# Shaping a minibinder against ethylmalonyl-CoA/methylmalonyl-CoA epimerase

The binder covers a surface of ethylmalonyl-CoA/methylmalonyl-CoA epimerase where a short helix and exposed loops border a hydrophobic patch, with charged side chains around the edge.

Target sequence: MIGRLNHVAIAVPDLEAAAAQYRNTLGAEVGAPQDEPDHGVTVIFITLPNTKIELLHPLGEGSPIAGFLEKNPAGGIHHICYEVEDILAARDRLKEAGARVLGSGEPKIGAHGKPVLFLHPKDFNGCLVELEQV

Starting design, a helical minibinder of 93 residues: GLSYKEAANEIDSFVADVYYLPMSPEEALKNLKKVLDKKYYKLFKKLMRKYIKLAEKEAKKKGLNSSKFMALLIDYLEMAAKEFLKIYKKENQ

Folding the sequences together gives this model.
């Protein structure tokens, strides 16, 4: 069902400090901050050979990750995104296996312009799993 | 109707919808309408709205910003969920 690891999203309280840790301590290639006001975040991409890290910080009032950071003030992994070839088939198989699809249970267009689903973190050891249609 | 375990899963998904996606509580409530008996849907809606009002009152009194309000709201919705499931368990044992 799942293919490539598309990204790991990490919510951080201080975007520049987090980026500096990846750049200076881990020697990673760290991109410039990009404001995404329609999604309520500023993102920094960390590009790896096989995936990317998305460092996320709230942008504007009502950011979708503001509550997460309030409950996790040091930051943390917000979600892990896997690619799928057929998101409707994936949805159907996951429901048959007893995994809980969040929201309406139907795919929605995500931040990358592709259909996505989110899976309940209790079904994946506390990890919020995102599936993204390739 | 749903078993207690099934109802607990649905209420837990409601809280996750509000916290992670996020959805507004009223939007997430629509998903519960599809799976709960009418009696229990109305009960949860009433409890949810009661606890939202309590969260709003506390947030206004403390002058909380939107991020602190969201965290407080999740705590109050978890209280609504606990009260609902306590009633559900008692009536469906």
């Amino acid at each position: 069902m799942i293919g490539r690891l598309n990204h790991v999203a990490i919510a951080v309280p201080d975007l520049e400090a987090a980026a500096a840790q990846y750049r200076n301590t881990l020697g990673a290639e760290v991109g410039a901050p990009q404001d995404e006001p329609d999604h309520g975040v500023t993102v920094i991409f960390i590009t790896l050979p096989n995936t990317k890290i998305e460092l996320l910080h709230p942008l504007g009032e009502g950011s979708p990750i503001a509550g997460f950071l309030e409950k996790n003030p040091a930051g943390g992994i917000h979600h892990i995104c896997y690619e799928v070839e057929d998101i409707l088939a994936a949805r159907d198989r996951l429901k048959e296996a007893g995994a809980r699809v969040l929201g309406s249970g139907e795919p929605k267009i995500g931040a990358h312009g592709k259909p996505v689903l989110f899976l309940h973190p209790k079904d994946f050891n506390g990890c919020l799993v995102e599936l993204e249609q390739v | 109707g749903l078993s207690y375990k099934e109802a607990a899963n649905e209420i837990d998904s409601f809280v996750a919808d509000v916290y992670y996606l996020p959805m507004s509580p009223e939007e997430a409530l629509k998903n519960l309408k599809k799976v709960l008996d009418k009696k229990y849907y109305k009960l949860f809606k009433k409890l949810m709205r009661k606890y939202i009002k309590l969260a709003e009152k506390e947030a206004k009194k403390k002058g909380l910003n939107s991020s602190k309000f969201m965290a407080l709201l999740i705590d109050y919705l978890e209280m609504a969920a606990k009260e609902f499931l306590k009633i559900y368990k008692k009536e469906n044992q």

All structures and outcomes here are predicted by a model, and none has been measured in an experiment.

The binder's first helix lies across the target's hydrophobic Phe68, Leu102, Phe118, Pro121 and Leu128, and reaches its basic Arg100 and Lys122. The binder's fourth helix follows the target helix bearing Glu70 and Lys71. Each candidate is made from, and compared with, the best design so far, called the template.

## Y20M and S66N

Binder Tyr20 rests against target Pro121 and Leu128, while binder Ser66 hydrogen-bonds to target Glu61. With methionine and asparagine in their places, the candidate ranks about level, and the template stays. Met20 meets target Phe68 and Leu128, Asn66 loses the hydrogen bond, and binder Met70 leaves target Gly67. Methionine may be an adequate hydrophobic substitute for the ring.

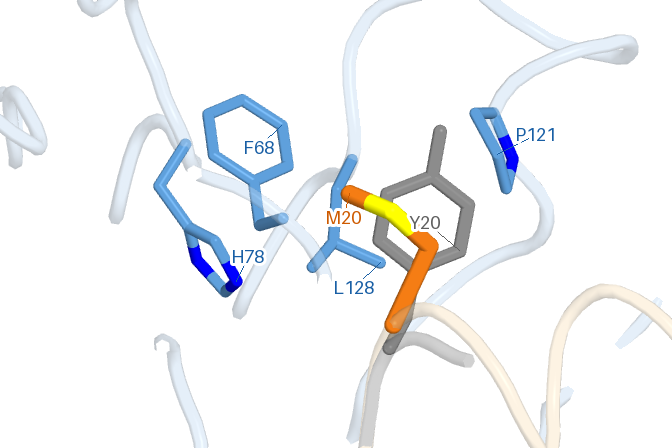
Y20M is shown with the old side chain in gray, the new one in orange, and target Phe68, His78, Pro121 and Leu128 in blue. In every panel, a dashed line is a polar contact in that particular model; some don't hold up in repeat predictions, and the text doesn't count them.

## L21F, P22D, M23A and N31D

Binder Leu21 touches target Leu102 and Phe118, Pro22 meets target Pro64, and Met23 and Asn31 both engage target Gly103. Changing all four puts the candidate far behind in the prediction. No reliable binding arrangement emerges, so the cause is uncertain, though new acids beside nonpolar groups and backbone could be costly.

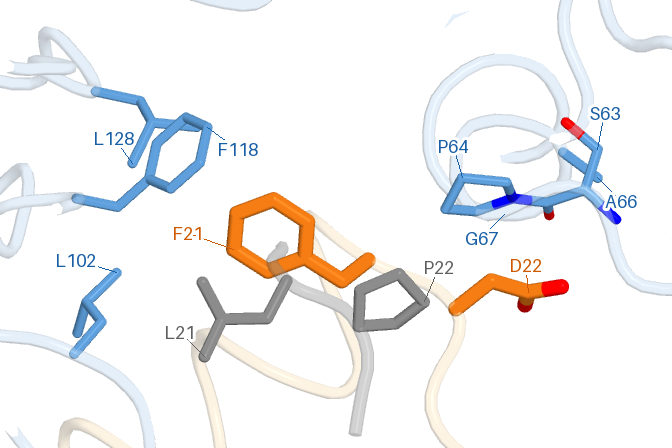
L21F and P22D appear with target Pro64, Leu102, Phe118 and Leu128.

## S13D and Y19Q

Binder Ser13, which grazes target Arg100, Leu102 and His120, becomes aspartate, and Tyr19, lying against target Phe68 and Lys71, becomes glutamine. Computed binding goes down sharply, and the model cannot place the binder with confidence. Losing the aromatic ring is a plausible cause, but the new acid may contribute.

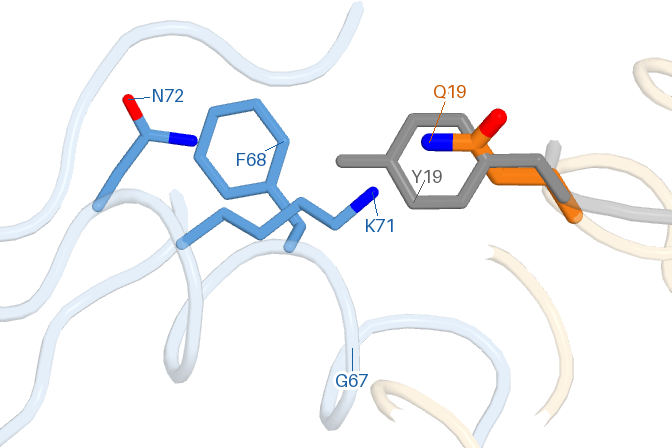
Y19Q is drawn beside target Gly67, Phe68, Lys71 and Asn72.

## N9D, D12K, S13A and D17N

In the binder's first helix, Asn9 hydrogen-bonds to target Arg100, Asp12 forms salt bridges with target Arg100 and Lys122, and Ser13 sits nearby. Binder Asp17 hydrogen-bonds to the backbone of target Gly103. The changed helix ranks worse, and its position on the target is uncertain. A lysine facing basic residues would be expected to repel them, although that change is not isolated.

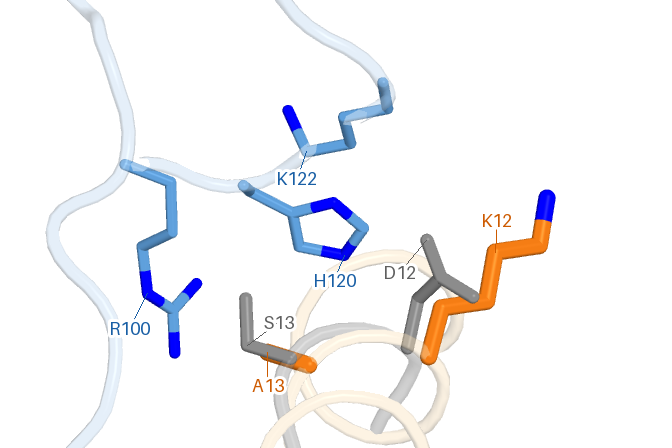
D12K and S13A are shown with target Arg100, His120 and Lys122.

## D12W, Y20V, L21T and S66K

These changes replace the binder's salt-bridging Asp12, its Tyr20 and Leu21 on the hydrophobic patch, and Ser66 beside target Glu61. The set is computed to be strongly unfavorable, with no dependable model of the complex. Smaller side chains probably cover the patch poorly, and tryptophan cannot supply the lost charge.

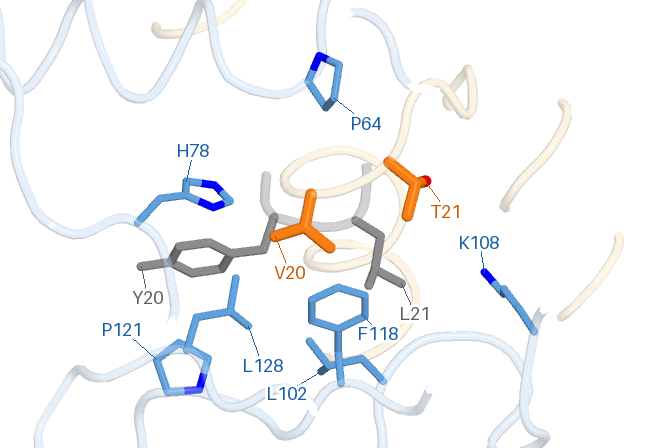
Y20V and L21T appear among target Leu102, Phe118, Pro121 and Leu128.

## I74V

Binder Ile74 leans on target Lys71, and valine shortens it by one carbon. The ranking is essentially unchanged, so the template keeps isoleucine. Valine still reaches the lysine, suggesting that the extra carbon adds little.

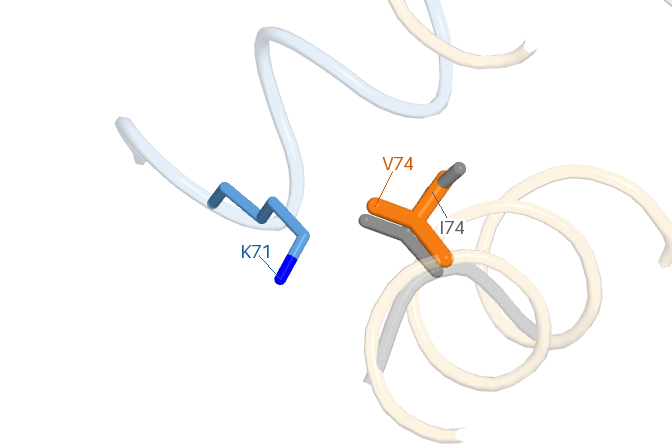
I74V is drawn next to target Lys71.

## D17I and A71D

Isoleucine replaces binder Asp17, the partner of the target's Gly103 backbone, and aspartate replaces binder Ala71, which touches target Glu70. This candidate ranks far lower and has no trustworthy placement. Either change could be responsible: isoleucine's side chain cannot hydrogen-bond, and the aspartate would face another acid.

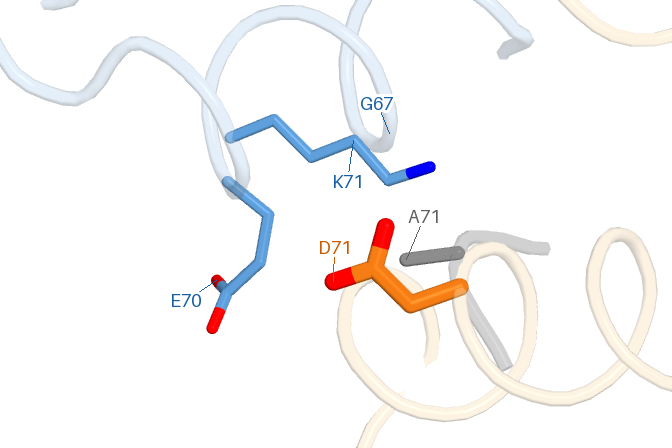
A71D is shown with target Gly67, Glu70 and Lys71.

## K68R and D75E

Binder Lys68 forms a salt bridge with target Glu70, as binder Asp75 does with target Lys71. Both changes preserve charge. The candidate comes out behind in the prediction. Arg68 keeps its bridge and binder Tyr19 gains contact with target Gly67, but Glu75 has no lasting partner. The longer acid may have the wrong geometry for the lysine.

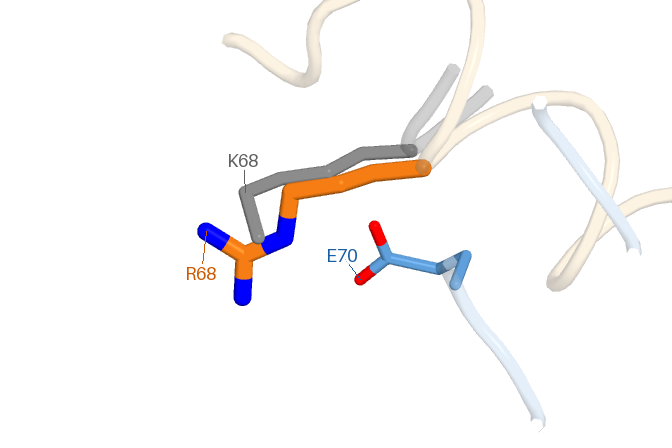
K68R appears alongside target Glu70.

## D12N

Asparagine keeps the approximate shape of binder Asp12 while removing the charge that pairs with target Arg100 and Lys122. Computed binding goes down. Asn12 only brushes these residues and target His120, and the salt bridges are gone. Because the change stands alone, it is good evidence that the negative charge matters in the model.

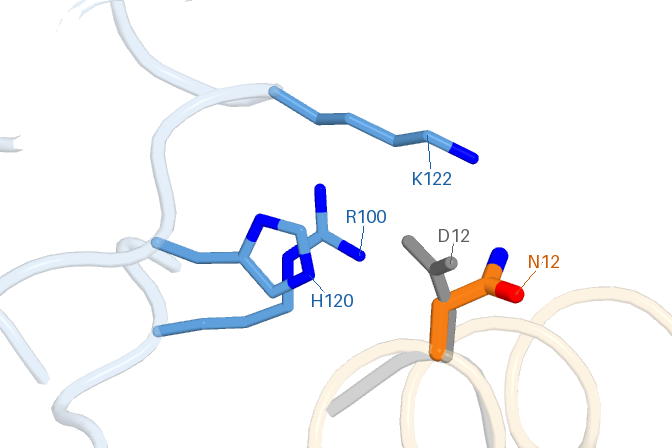
D12N is drawn with target Arg100, His120 and Lys122.

## S67G

Binder Ser67 sits against target Ala66, and glycine removes its side chain. The candidate ranks better and becomes the template. The new glycine only skims target Ala66, Gly67 and Glu70, while binder Ser66 gains a hydrogen bond to the backbone of target Gly62. Less bulk may let this end of the helix settle against the target loop.

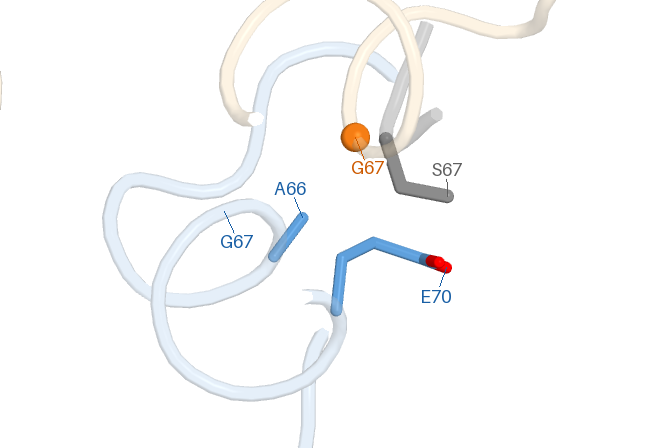
S67G is shown opposite target Ala66, Gly67 and Glu70.

## Y20Q and I74S

Polar side chains replace binder Tyr20, on target Pro121 and Leu128, and binder Ile74, on target Lys71. The pair is computed to be highly unfavorable, and the bound arrangement is unresolved. Since methionine and valine are tolerated at these respective positions, loss of hydrophobic surface at one or both is the likely reason.

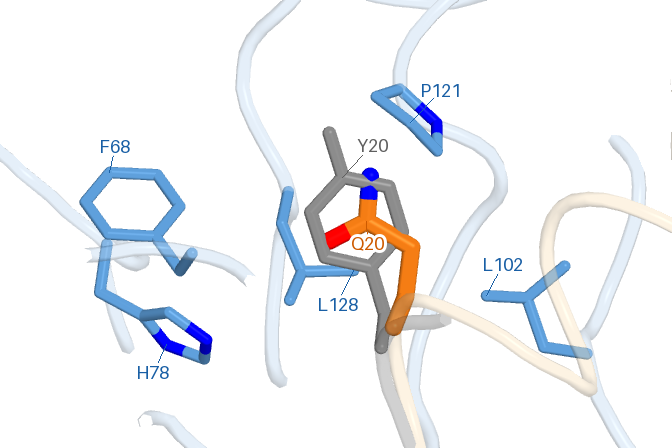
Y20Q appears with target Phe68, His78, Leu102, Pro121 and Leu128.

## M70Q and M79I

Binder Met70 lies on target Gly67, whereas binder Met79 has no consistent contact with the target. With glutamine and isoleucine, the candidate comes out ahead in the prediction, and both changes enter the template. Gln70 retains the contact and hydrogen-bonds to the backbone of target Ser63 and Gly67. Binder Tyr19 also gains a hydrogen bond to target Asn72. An amide seems well suited to the exposed backbone, though Ile79 could help indirectly.

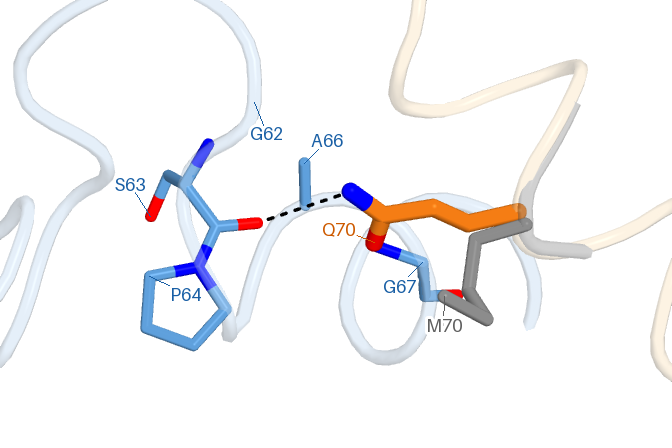
M70Q is drawn beside target Gly62, Ser63, Pro64, Ala66 and Gly67.

## D17E

Glutamate lengthens binder Asp17, which hydrogen-bonds to the backbone of target Gly103. Computed binding holds about steady, and the change is not adopted. Glu17 keeps the bond and adds packing against target Leu102 and Gly103, a gain perhaps offset by the cost of ordering a more flexible side chain.

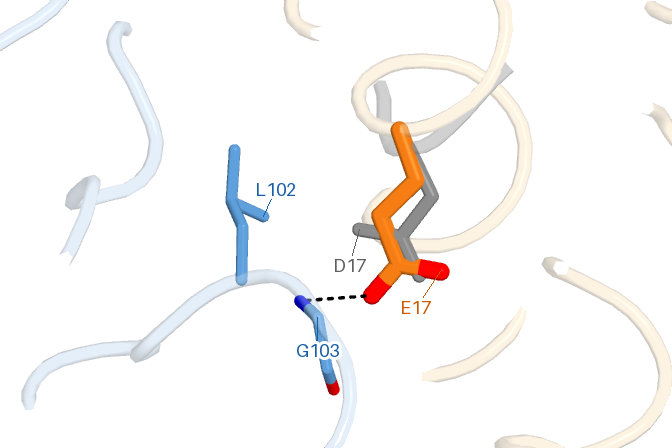
D17E is shown with target Leu102 and Gly103.

## S13Y, N31E, N65S and Q70N

Binder Ser13 lightly touches target Arg100, Leu102 and His120, and Asn65 grazes target Glu61. Binder Asn31 and Gln70 hydrogen-bond to the target's backbone. Replacing all four gives a candidate that ranks much worse. Tyr13 meets target Arg100 and His120, binder Asn9 shifts toward target Lys122, and Ser65 loses touch. Glu31 lies against target Gly103 and Ser104 without its hydrogen bond, and the shorter Asn70 scarcely reaches target Ser63 and Gly67. The lost backbone bonds probably outweigh the added packing.

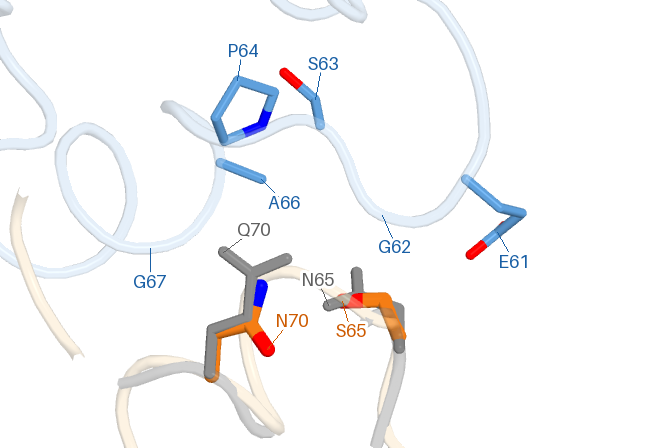
Q70N and N65S appear with target Glu61, Ser63 and Gly67.

## K30E

This change reverses the charge of binder Lys30, a second-helix residue with no stable target contact. The candidate ties approximately with the template, which is retained. Glu30 also stays clear of the target, presumably explaining the indifference.

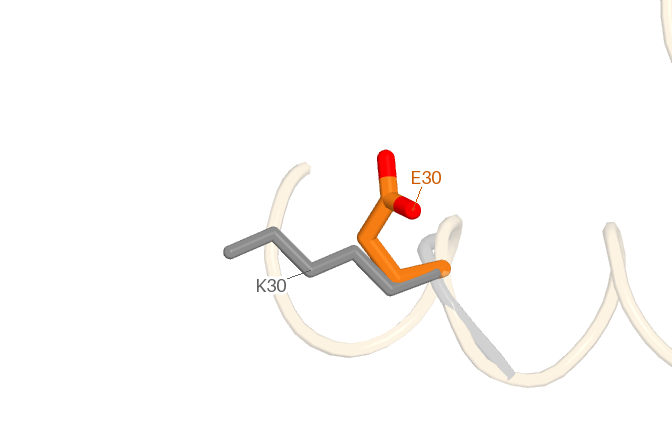
K30E is shown with no target residue near enough to draw.

## D17K and M23A

Binder Asp17 hydrogen-bonds to target Gly103, and binder Met23 rests on the same glycine. With lysine and alanine substituted, computed binding goes down steeply. Lys17 touches the glycine without bonding and lies near target Lys108, while Ala23 loses contact. Binder Tyr20 and Asn31 gain some packing, but Ser66 loses its bond to target Gly62. Charge repulsion and missing hydrogen bonds are likely contributors.

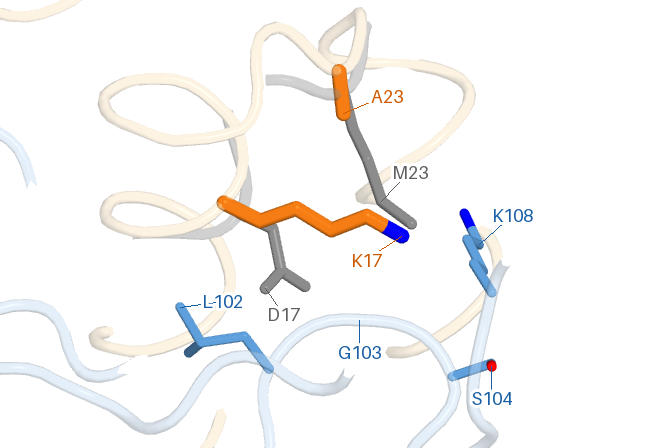
D17K and M23A are drawn with target Leu102, Gly103, Ser104 and Lys108.

## D17E, P22G, L54K and I74V

Binder Asp17, Pro22 and Ile74 contact target Gly103, Pro64 and Lys71, respectively, while binder Leu54 lies outside the interface. The combination is computed to be favorable, and all four changes join the template.

Glu17 keeps its hydrogen bond and lies against target Leu102 and Gly103, Val74 holds its contact, Gly22 hardly meets target Pro64, and Lys54 remains apart. Binder Tyr20 gains a backbone hydrogen bond to target His78, and Asn31 packs against target Gly103. In exchange, binder Met23 and Gln70 lose packing, and Ser66 loses its bond to target Gly62. D17E and I74V are each neutral alone, so the benefit may come from glycine letting the loop adjust, from Lys54, or from the changes acting together.

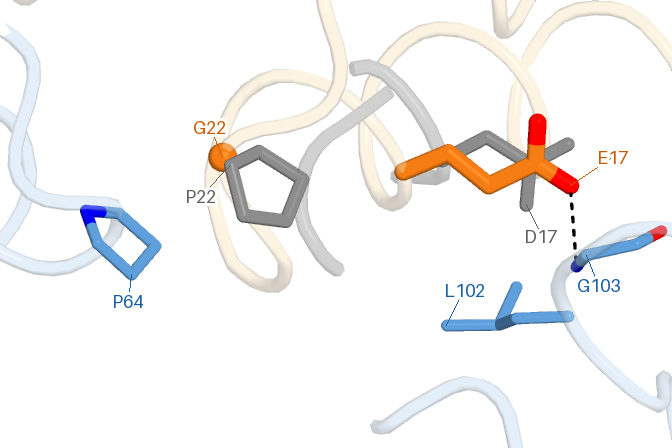
D17E and P22G appear beside target Pro64, Leu102 and Gly103.

## A16I, E17A, L21F and S66D

Binder Ala16, Glu17 and Leu21 surround target Leu102 and also touch target His120, Gly103 and Phe118, respectively. Binder Ser66 bonds to target Glu61. The candidate carrying these changes falls far behind in the prediction. Ile16 adds contact with target Pro121, Phe21 trades target Leu102 for Leu128, Asp66 bonds to the target's Gly62 backbone, and Ala17 disengages. Binder Asp12, Asn31 and Gln70 lose hydrogen bonds too, suggesting that added bulk or the missing acid displaces the binder.

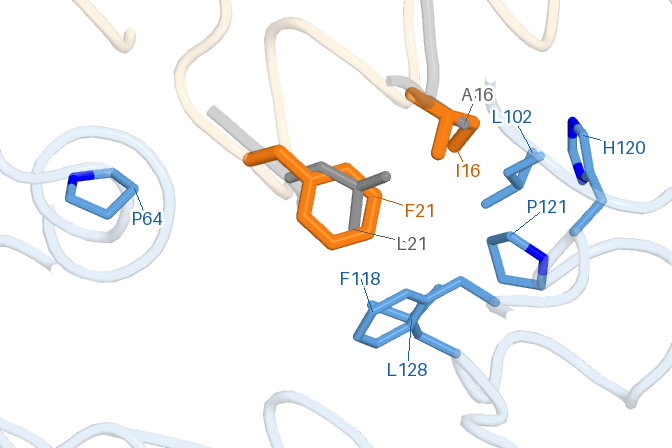
L21F and A16I are shown among target Leu102, Phe118, His120, Pro121 and Leu128.

## M48K and K68Q

Binder Met48, away from the target, becomes lysine, and binder Lys68, paired with target Glu70, becomes glutamine. The ranking hardly moves, and the template stands. Lys48 makes no lasting contact, Gln68 touches the glutamate without a salt bridge, and binder Ser66 loses its bond to target Glu61. These interactions may be worth little because water competes for them.

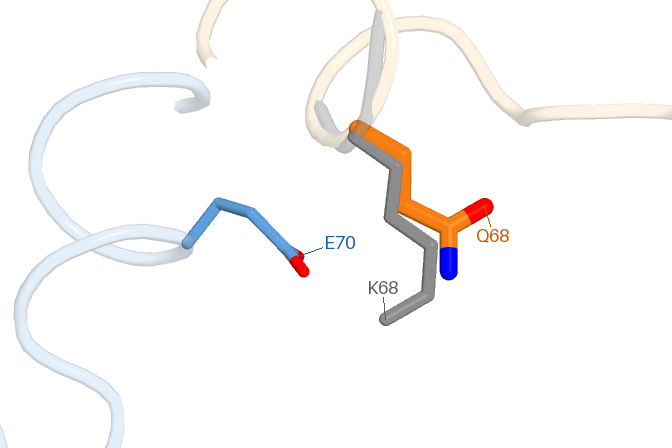
K68Q is drawn next to target Glu70.

## The resulting design

The best design carries D17E, P22G, L54K, S67G, M70Q, I74V and M79I. It ranks far higher than the start, and its interface is predicted with confidence.

Final sequence: GLSYKEAANEIDSFVAEVYYLGMSPEEALKNLKKVLDKKYYKLFKKLMRKYIKKAEKEAKKKGLNSGKFQALLVDYLEIAAKEFLKIYKKENQ

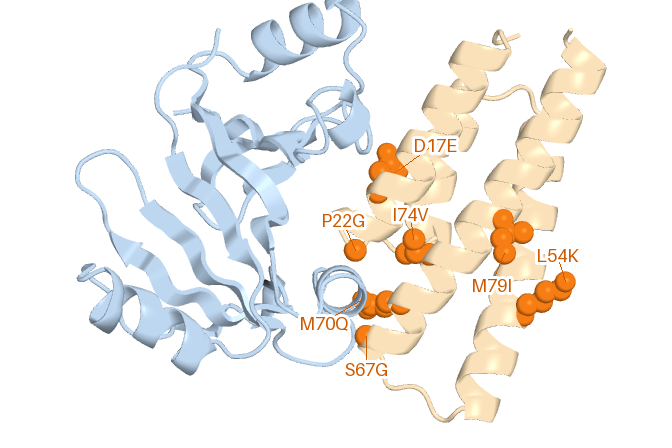
The whole final complex shows the target in pale blue and the binder in pale orange, with side chains that differ from the start as orange spheres.

## What this target wants from a binder

The predictions favor a hydrophobic center built from binder Ala16, Tyr19, Tyr20 and Leu21, covering target Phe68, Leu102, Phe118, Pro121 and Leu128. Methionine appears acceptable at position 20. Candidates that put glutamine or threonine in this group, or enlarge positions 16 or 21, rank far lower, though always with other changes present.

Around that center, the model prefers an acid at binder position 12, facing target Arg100 and Lys122, and either aspartate or glutamate at 17. Binder Asp75 pairs with target Lys71, and in the final design binder Glu27 pairs with target Lys108. The charge at binder position 68 seems dispensable. Exposed target backbone is matched by the binder's amides, Asn31 and Gln70, where glutamine's reach appears useful. Along the fourth helix, the predictions favor glycine over serine at 67 and accept valine or isoleucine at 74.

They argue against neutralizing binder Asp12 and, less directly, against lysine at 12 or 17, an acid at 71, a longer acid at 75, and extra packing that comes at the expense of hydrogen bonds to the target's backbone.